Target, a putative transcriptional regulator from Gammaproteobacteria: MKPDTENTTSTSVKAIEHRSPCPIARSLDLMGDRWTLLIMRDALFLKGRTFADFCASRERIPTNLLSDRLRKLVGLGLLDKVPYQERPPRFEYIPTERGKALKPMLRAMKVFGEQHLDGHTKT

Starting binder, a nanobody: QVQLQESGGGLVQAGGSLRLSCAASGGTFSDYIMAWFRQAPGKAREFAAGINEDGSRTDYEDSVKGRFTISRDNAKNTMYLQMNSLKPEDTAVYYCAAIYSTSRPRFSFSKQYRYWGKGTQVTVSS

Structure prediction before any mutation:
């Protein structure tokens, strides 16, 4: 008997609705998991470029998730997958100009973590 | 995104000199590794010269060493190719190319470059 009154709703249901037009919410829809922003941290600030570089992260992202997240980031235009060797073919994941737009956000997250979550960071 | 525009091409007699320029916009120029490639009619595009982000490292194709000098002015968002002692075999369309700083730069590897200009013609008459 509950909550289901009539809002099941809805309405313009044919298209899948976004949960919110809020830009913060839309950003979280793309990068709100535990791993995506850490991959971008490594690419933008630590010069992580190859799959192996990202695997060596301190947080140790599982390799299947890393593969999926890198594919997503390329599809979103935040990274480019480019070859750096032809035989055998080897690839790097290079930040795009759109991907570089994440730098201020990551810096702000770092500042918050240092000031409010880390007890005694060496910075 | 990053846009590149070459200029400075033209017709010159063998033994002469030209200076090519590549003006960049739409990004932070000092973050980019840059190169010049050239393509003669009916031939594959080939590497001529490359330069890292601050200009401290350069590389040249053997056939142009000693004659061509690559440089950059990061304050003007421009890369240059000074071409001296030009030969008829230097006749080609010259393209500038750029890629955001990579950990494994291979200046001569054209497939790593993401941004390309439209080219400028250099013709060296005998």
């Amino acid at each position: 008997m509950k909550p289901d009154t009539e809002n099941t709703t809805s309405t313009s249901v044919k298209a899948i609705e976004h949960r919110s037009p809020c830009p913060i919410a839309r950003s979280l829809d793309l990068m709100g998991d535990r791993w995506t922003l850490l991959i971008m941290r490594d690419a933008l600030f630590l010069k992580g470029r190859t799959f192996a570089d990202f695997c060596a992260s301190r947080e140790r992202i599982p390799t299947n998730l890393l593969s999926d997240r890198l594919r997503k980031l390329v599809g979103l235009g935040l990274l480019d997958k480019v070859p750096y060797q032809e035989r055998p073919p080897r690839f790097e994941y290079i930040p795009t100009e759109r991907g570089k737009a994440l730098k201020p956000m990551l810096r702000a997250m770092k500042v918050f973590g240092e000031q409010h979550l880390d007890g005694h960071t060496k910075t | 995104q990053v846009q590149l525009q070459e200029s400075g091409g033209g017709l010159v007699q063998a033994g002469g000199s030209l200076r090519l320029s590549c003006a960049a916009s739409g990004g932070t120029f000092s973050d980019y590794i840059m190169a010049w490639f050239r393509q003669a009619p009916g031939k594959a595009r080939e590497f001529a010269a490359g330069i890292n982000e601050d200009g401290s490292r350069t590389d040249y194709e053997d056939s142009v060493k000693g004659r061509f000098t690559i440089s950059r002015d990061n304050a003007k968002n421009t890369m240059y190719l000074q071409m001296n002692s030009l030969k008829p075999e230097d006749t080609a369309v010259y393209y500038c190319a750029a890629i955001y700083s990579t950990s494994r730069p291979r200046f001569s590897f054209s497939k790593q470059y993401r941004y390309w200009g439209k080219g400028t013609q250099v013709t060296v008459s005998s």

The site centres on target strands carrying D80, V82 through Q85, E92, I94 and P95. Loops add K47 through T50 and E86, and helices add A43, L44, D53, E97, K100 and K103. Numbering runs sequentially along each chain and follows no antibody scheme. Every structure and binding outcome here is computed rather than measured.

The starting binder, the first incumbent, works mostly through CDR3. Its I99 and Y100 lie against target I94, its T102, S103 and R104 make polar contacts with target E92, and its F109, K111 and R114 follow the target stretch from D80 to E86. From CDR1, D31 and Y32 reach target K100 and E97, respectively.

The first design carries Y100→R in CDR3, and its predicted affinity comes out far behind the incumbent's. The binder's tyrosine rests on target I94, P95 and K100, while the arginine variant cannot be placed with confidence. A likely reason is that a ring suits this largely nonpolar patch, whereas arginine brings a positive charge close to a target lysine. Y100 stays.

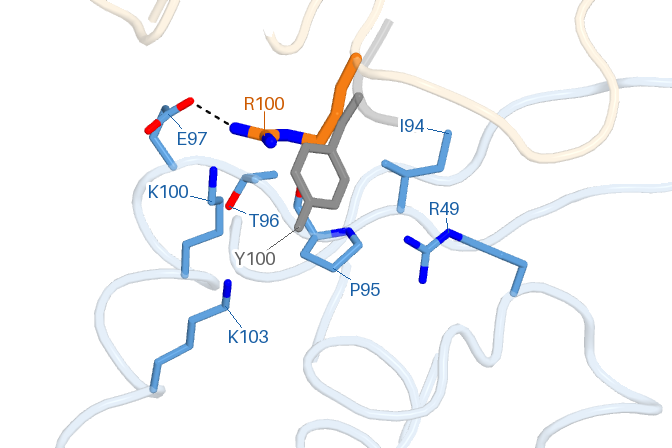
Y100→R near target I94, P95 and K100, with the old side chain gray, the new one orange and target residues blue. In every panel, a dashed line is a polar contact in that particular model; the text counts only contacts that most of the models share.

With D31→W in CDR1 and S101→Q in CDR3, the modelled complex seems far more loosely bound. In the incumbent, D31 forms a salt bridge with target K100, and S101 uses its backbone to hydrogen bond with target R49. No reliable pose emerges for the variant. Trading a charge pair for a bulky indole could be costly, but the effects of the swaps cannot be separated here. Both are dropped.

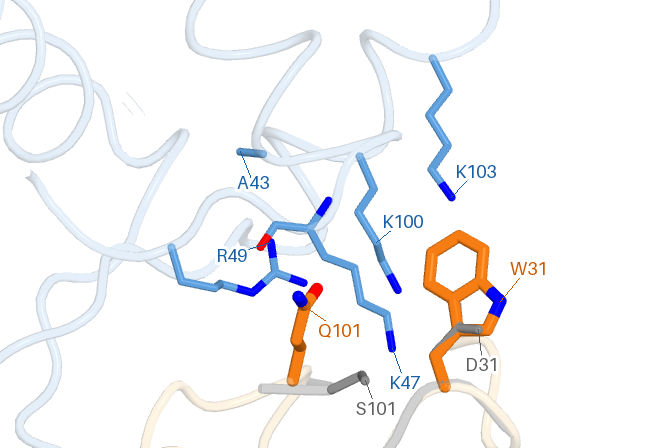
D31→W and S101→Q laid onto the incumbent's pose, near target K47, R49 and K100.

R114→Y in CDR3, against this target: computed to be strongly unfavorable. The binder's arginine lies against target D80 and V82, and where the tyrosine would sit is uncertain. Arginine offers both an aliphatic stem for the valine and a positive tip near the aspartate, a combination that tyrosine probably cannot replace. The incumbent stands.

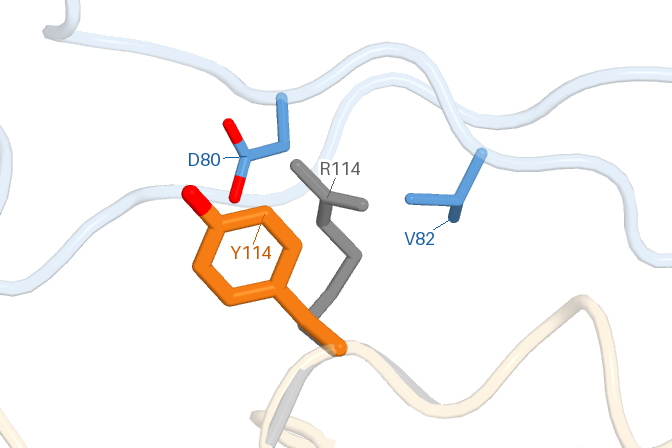
R114→Y laid onto the incumbent's pose, beside target D80 and V82.

The binder bearing F109→I in CDR3 is predicted to engage the target less tightly than the incumbent does. Its phenylalanine spreads across target P83, Y84, Q85 and E86, but with isoleucine the binder finds no dependable placement. Since isoleucine is also hydrophobic, the loss suggests that the flat shape and reach of the ring matter. The swap is not kept.

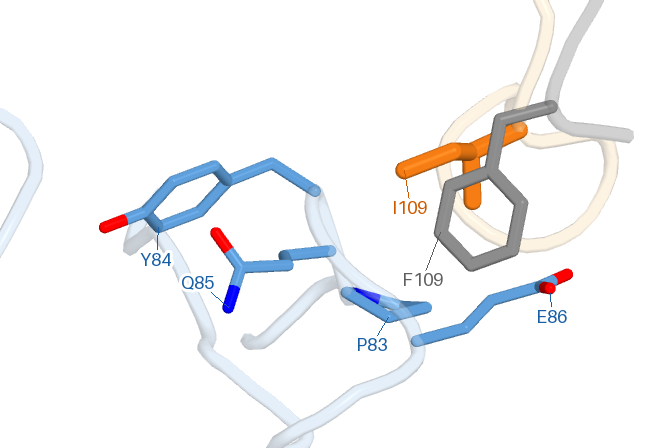
F109→I beside target P83, Y84, Q85 and E86.

With R106→Y and F109→V together in CDR3, predicted binding goes down sharply. Binder R106 only grazes target Y84 and Q85, whereas F109 covers the target from P83 to E86. The variant's geometry is too uncertain to read. Valine is smaller even than isoleucine, which makes the lost ring the natural suspect, though the new tyrosine may share the cost. Neither swap carries forward.

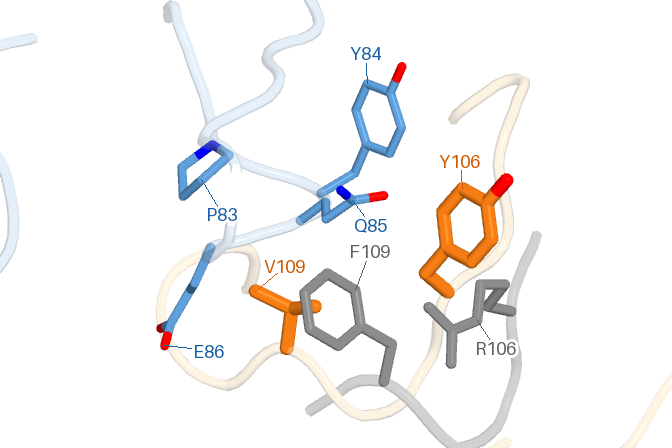
R106→Y and F109→V along target P83 through E86.

The CDR3 pair Y100→E and R104→I is expected to weaken binding greatly. It removes the binder ring that sits on target I94, P95 and K100, along with the arginine that leans on target Y84 and pairs with target E92. No trustworthy pose results. A carboxylate seems a poor match for the nonpolar patch, and isoleucine cannot form a salt bridge, so either swap could be responsible. The starting binder remains the incumbent.

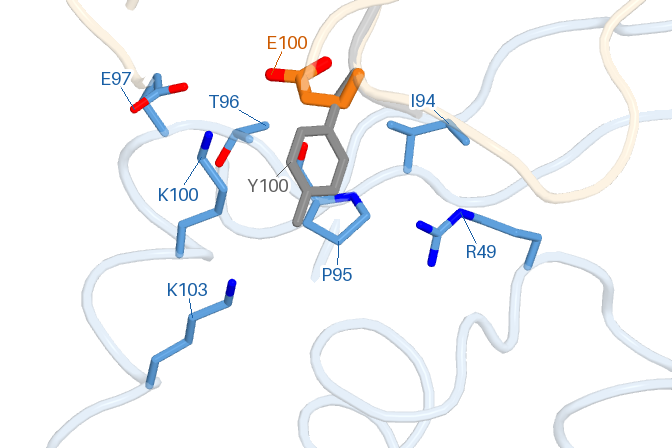
Y100→E laid onto the incumbent's pose, near target I94, P95, E97 and K100.

The computed affinity of the F109→R design, set against the incumbent, comes out far behind. Arginine could in principle pair with target E86, but the model settles on no clear arrangement to replace the ring's packing on target P83 through E86. Length and complementary charge appear to be no substitute for an aromatic face, and F109 is retained.

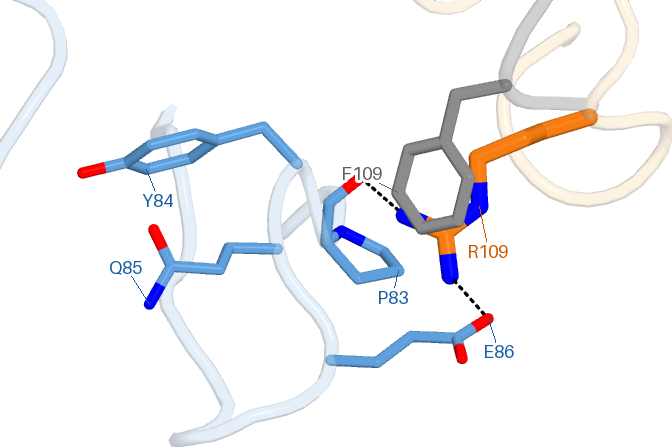
F109→R with target P83, Y84, Q85 and E86.

With R106→H in CDR3, the modelled complex seems about as tightly bound as before. The arginine brushes target Y84 and Q85, and the histidine brushes only Y84. Elsewhere, binder I99 loses its packing on target I94. Position 106 sits at the rim of the interface, which may explain why this change in size and charge matters so little. The incumbent keeps its place.

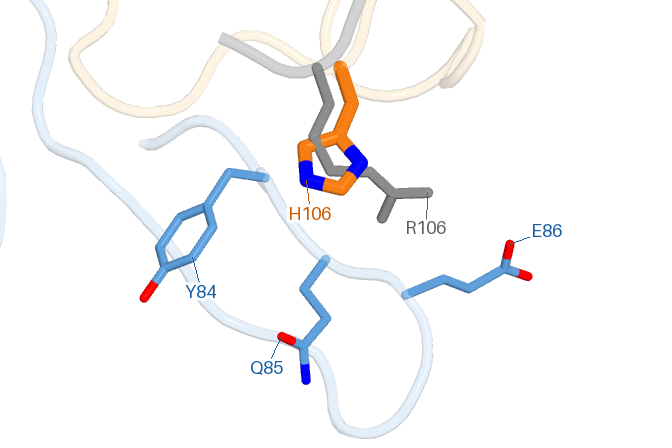
R106→H near target Y84, Q85 and E86.

P105→G in CDR3, against this target: predicted to be favorable. The proline has no lasting contact with the target, and the glycine only skims target Y84 and E92, so the larger changes fall on its neighbours. Binder R104 now packs against target E92. Binder T102 gains packing on target I94 and gives up its hydrogen bond to E92, while binder I99 comes off I94. Proline restricts the backbone and glycine frees it, so the loop plausibly settles into a better fit. This design becomes the incumbent.

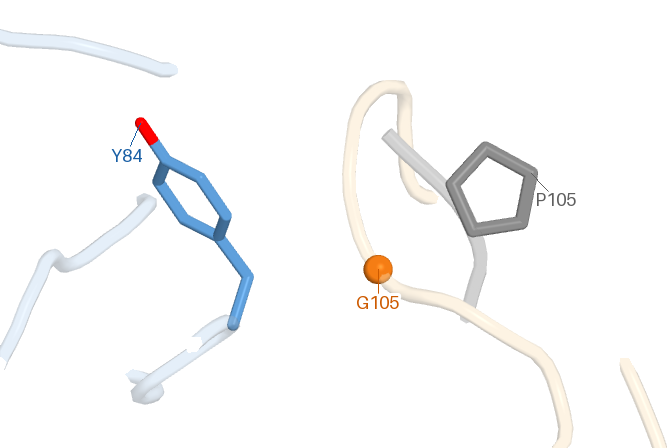
P105→G beside target Y84.

The binder bearing R104→F and Q112→R, both in CDR3, is modelled as engaging the target more tightly than the new incumbent does. Before the swap, binder R104 lies against target T50, Y84 and E92, with a salt bridge to target D53 and a backbone hydrogen bond to E92. Phenylalanine keeps the packing and the backbone bond but loses the bridge. Binder position 112 makes only glancing contact with target V82 and P83, whichever residue it holds.

Nearby, binder I99 returns to target I94, binder T102 shifts its packing from I94 to target E92, and binder S103 loses a hydrogen bond to E92. An aromatic neighbour may suit target Y84, but neither swap is tested alone, so the credit cannot be assigned. Both carry forward.

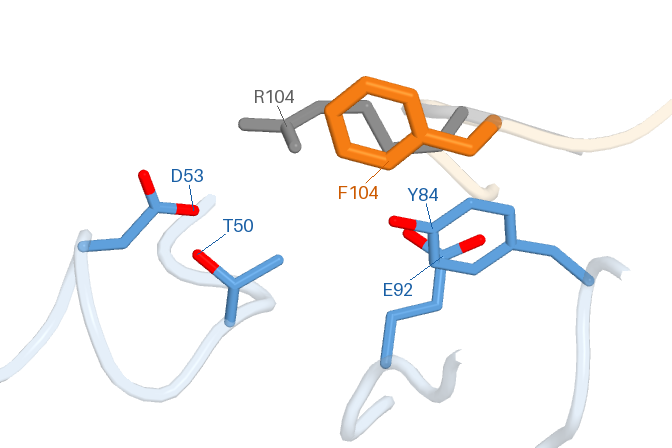
R104→F among target T50, D53, Y84 and E92.

With S101→Q and T102→S in CDR3, predicted binding goes up. The glutamine preserves the backbone hydrogen bond to target R49 and adds one from its longer side chain. The serine hydrogen bonds to target E92, where threonine only packed. In exchange, binder I99 leaves target V82, F104 loses its backbone bond to target E92, and R114 loses a hydrogen bond to the backbone of target K81.

The new polar contacts may outweigh those losses, and the pair joins the incumbent. S101→Q was also in the far weaker design with D31→W. That casts suspicion on the tryptophan, although the surrounding loop has changed since.

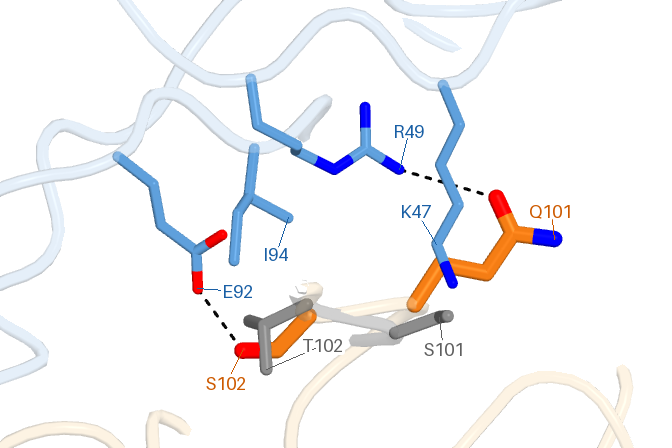
S101→Q and T102→S with target K47, R49, E92 and I94.

S103→R in CDR3 is expected to improve binding. The serine holds target E92 through a backbone hydrogen bond alone. Arginine keeps that bond, lies along target K47 and R49, hydrogen bonds to the K47 backbone and forms a salt bridge with target D53. Binder Q101 also gains packing on K47. The long side chain seems to fit despite its basic neighbours because its tip finds acceptors, including the aspartate that lost its binder partner with R104→F. The swap is kept.

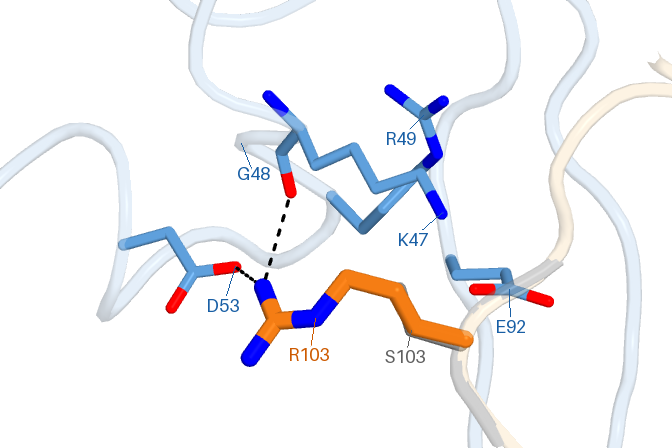
S103→R among target K47, G48, R49, D53 and E92.

For the CDR3 design with G105→I and F109→K, predicted affinity comes out far behind the incumbent's. Neither new residue holds a steady contact, so the glycine's light touch on target Y84 and the ring's cover of target P83 through E86 both disappear. Binder Y32 loses its hydrogen bond to target K100, and at target K47 the binder loses Q101's packing and R103's hydrogen bond. New contacts from binder V2 to target E97, and from binder R112 to target V82 and P83, do not compensate. The missing ring fits the earlier results, though a stiffer backbone at 105 may contribute. Both swaps are discarded.

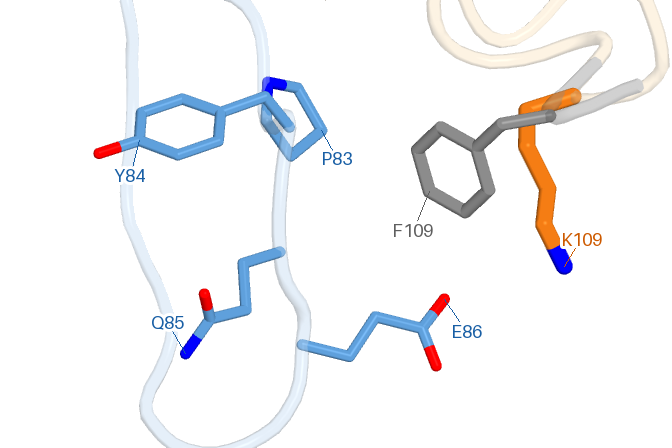
F109→K alongside target P83 through E86.

With F109→A alone, the computed complex seems far more loosely bound. Alanine makes no sustained contact where phenylalanine spanned target P83 through E86, and binder K111 loses its salt bridge to E86. Binder I99 gains packing on target V82 and Q101 gains a hydrogen bond to target R49, without making up the difference. The ring probably supplies packing of its own and also helps position this part of CDR3. The incumbent keeps F109.

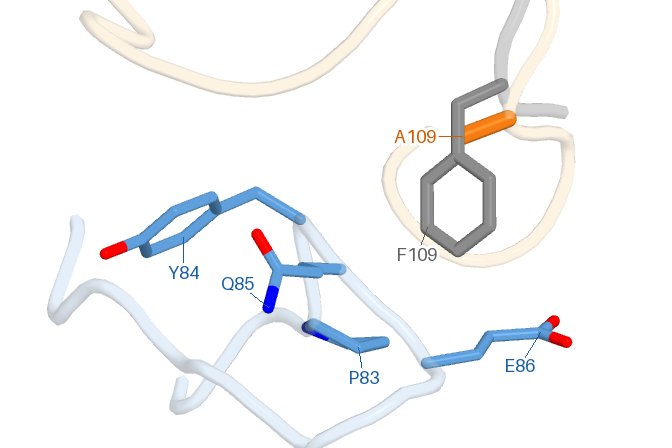
F109→A facing target P83, Y84, Q85 and E86.

Y100→W in CDR3, against this target: computed to be favorable. Tyrosine contacts target I94, P95 and K100. Tryptophan keeps P95 and K100, gives up I94, and extends to target L44 and K103. Binder F104 also gains packing on target R49, and binder Y115 gains a hydrogen bond to target E97. The larger ring appears to fill more of a surface made of leucine, proline and lysine stems, consistent with the poor showing of the designs that put a charge here. The swap is carried forward.

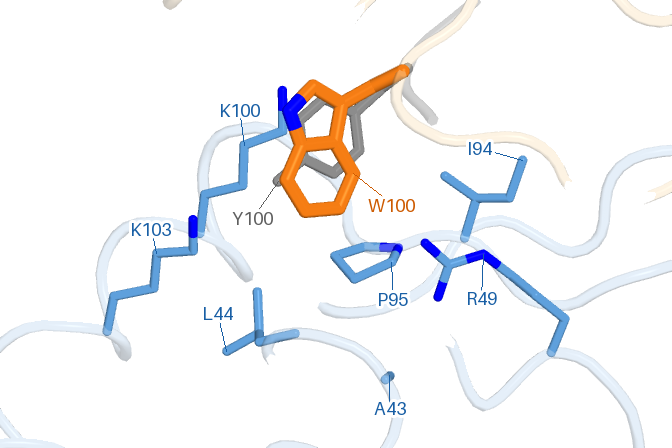
Y100→W among target L44, I94, P95, K100 and K103.

This last design is the best overall, with a confidently modelled interface and predicted binding far better than at the start. It combines Y100→W, S101→Q, T102→S, S103→R, R104→F, P105→G and Q112→R, all in CDR3.

Final binder: QVQLQESGGGLVQAGGSLRLSCAASGGTFSDYIMAWFRQAPGKAREFAAGINEDGSRTDYEDSVKGRFTISRDNAKNTMYLQMNSLKPEDTAVYYCAAIWQSRFGRFSFSKRYRYWGKGTQVTVSS

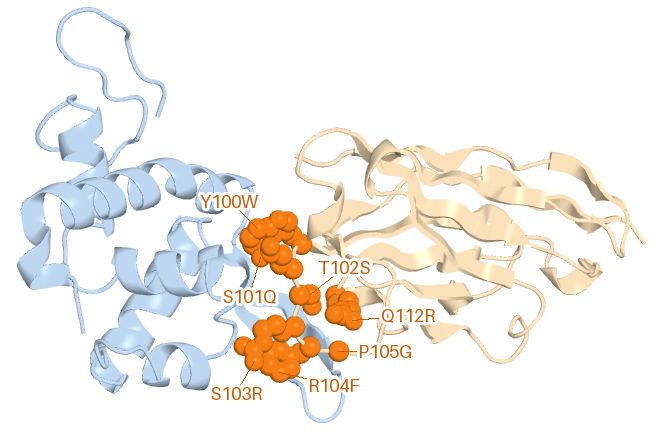
The whole final complex, with the target pale blue, the binder pale orange and side chains that differ from the start as orange spheres.

The predictions favor a binder with aromatic anchors in CDR3. The clearest are phenylalanine at 109, across target P83 through E86, and a large ring at 100, where tryptophan reaches target L44, P95, K100 and K103. Between them, the predictions favor glycine at 105 and arginine at 103, which pairs with target D53. Hydrogen bonding residues at 101 and 102, facing target R49 and E92, and phenylalanine at 104, on target Y84, also belong to the favored loop, though their support comes only from paired swaps.

Around this core, the favored binder matches the target's charges, with its K111 at target E86, its R114 at target D80 and its CDR2 residue E53 at target K47. Binder positions 106 and 112 are peripheral and look more open to change. The predictions argue against aliphatic or basic residues at 109, a charge at 100, tyrosine in place of R114 and, less certainly, a bulky replacement for D31.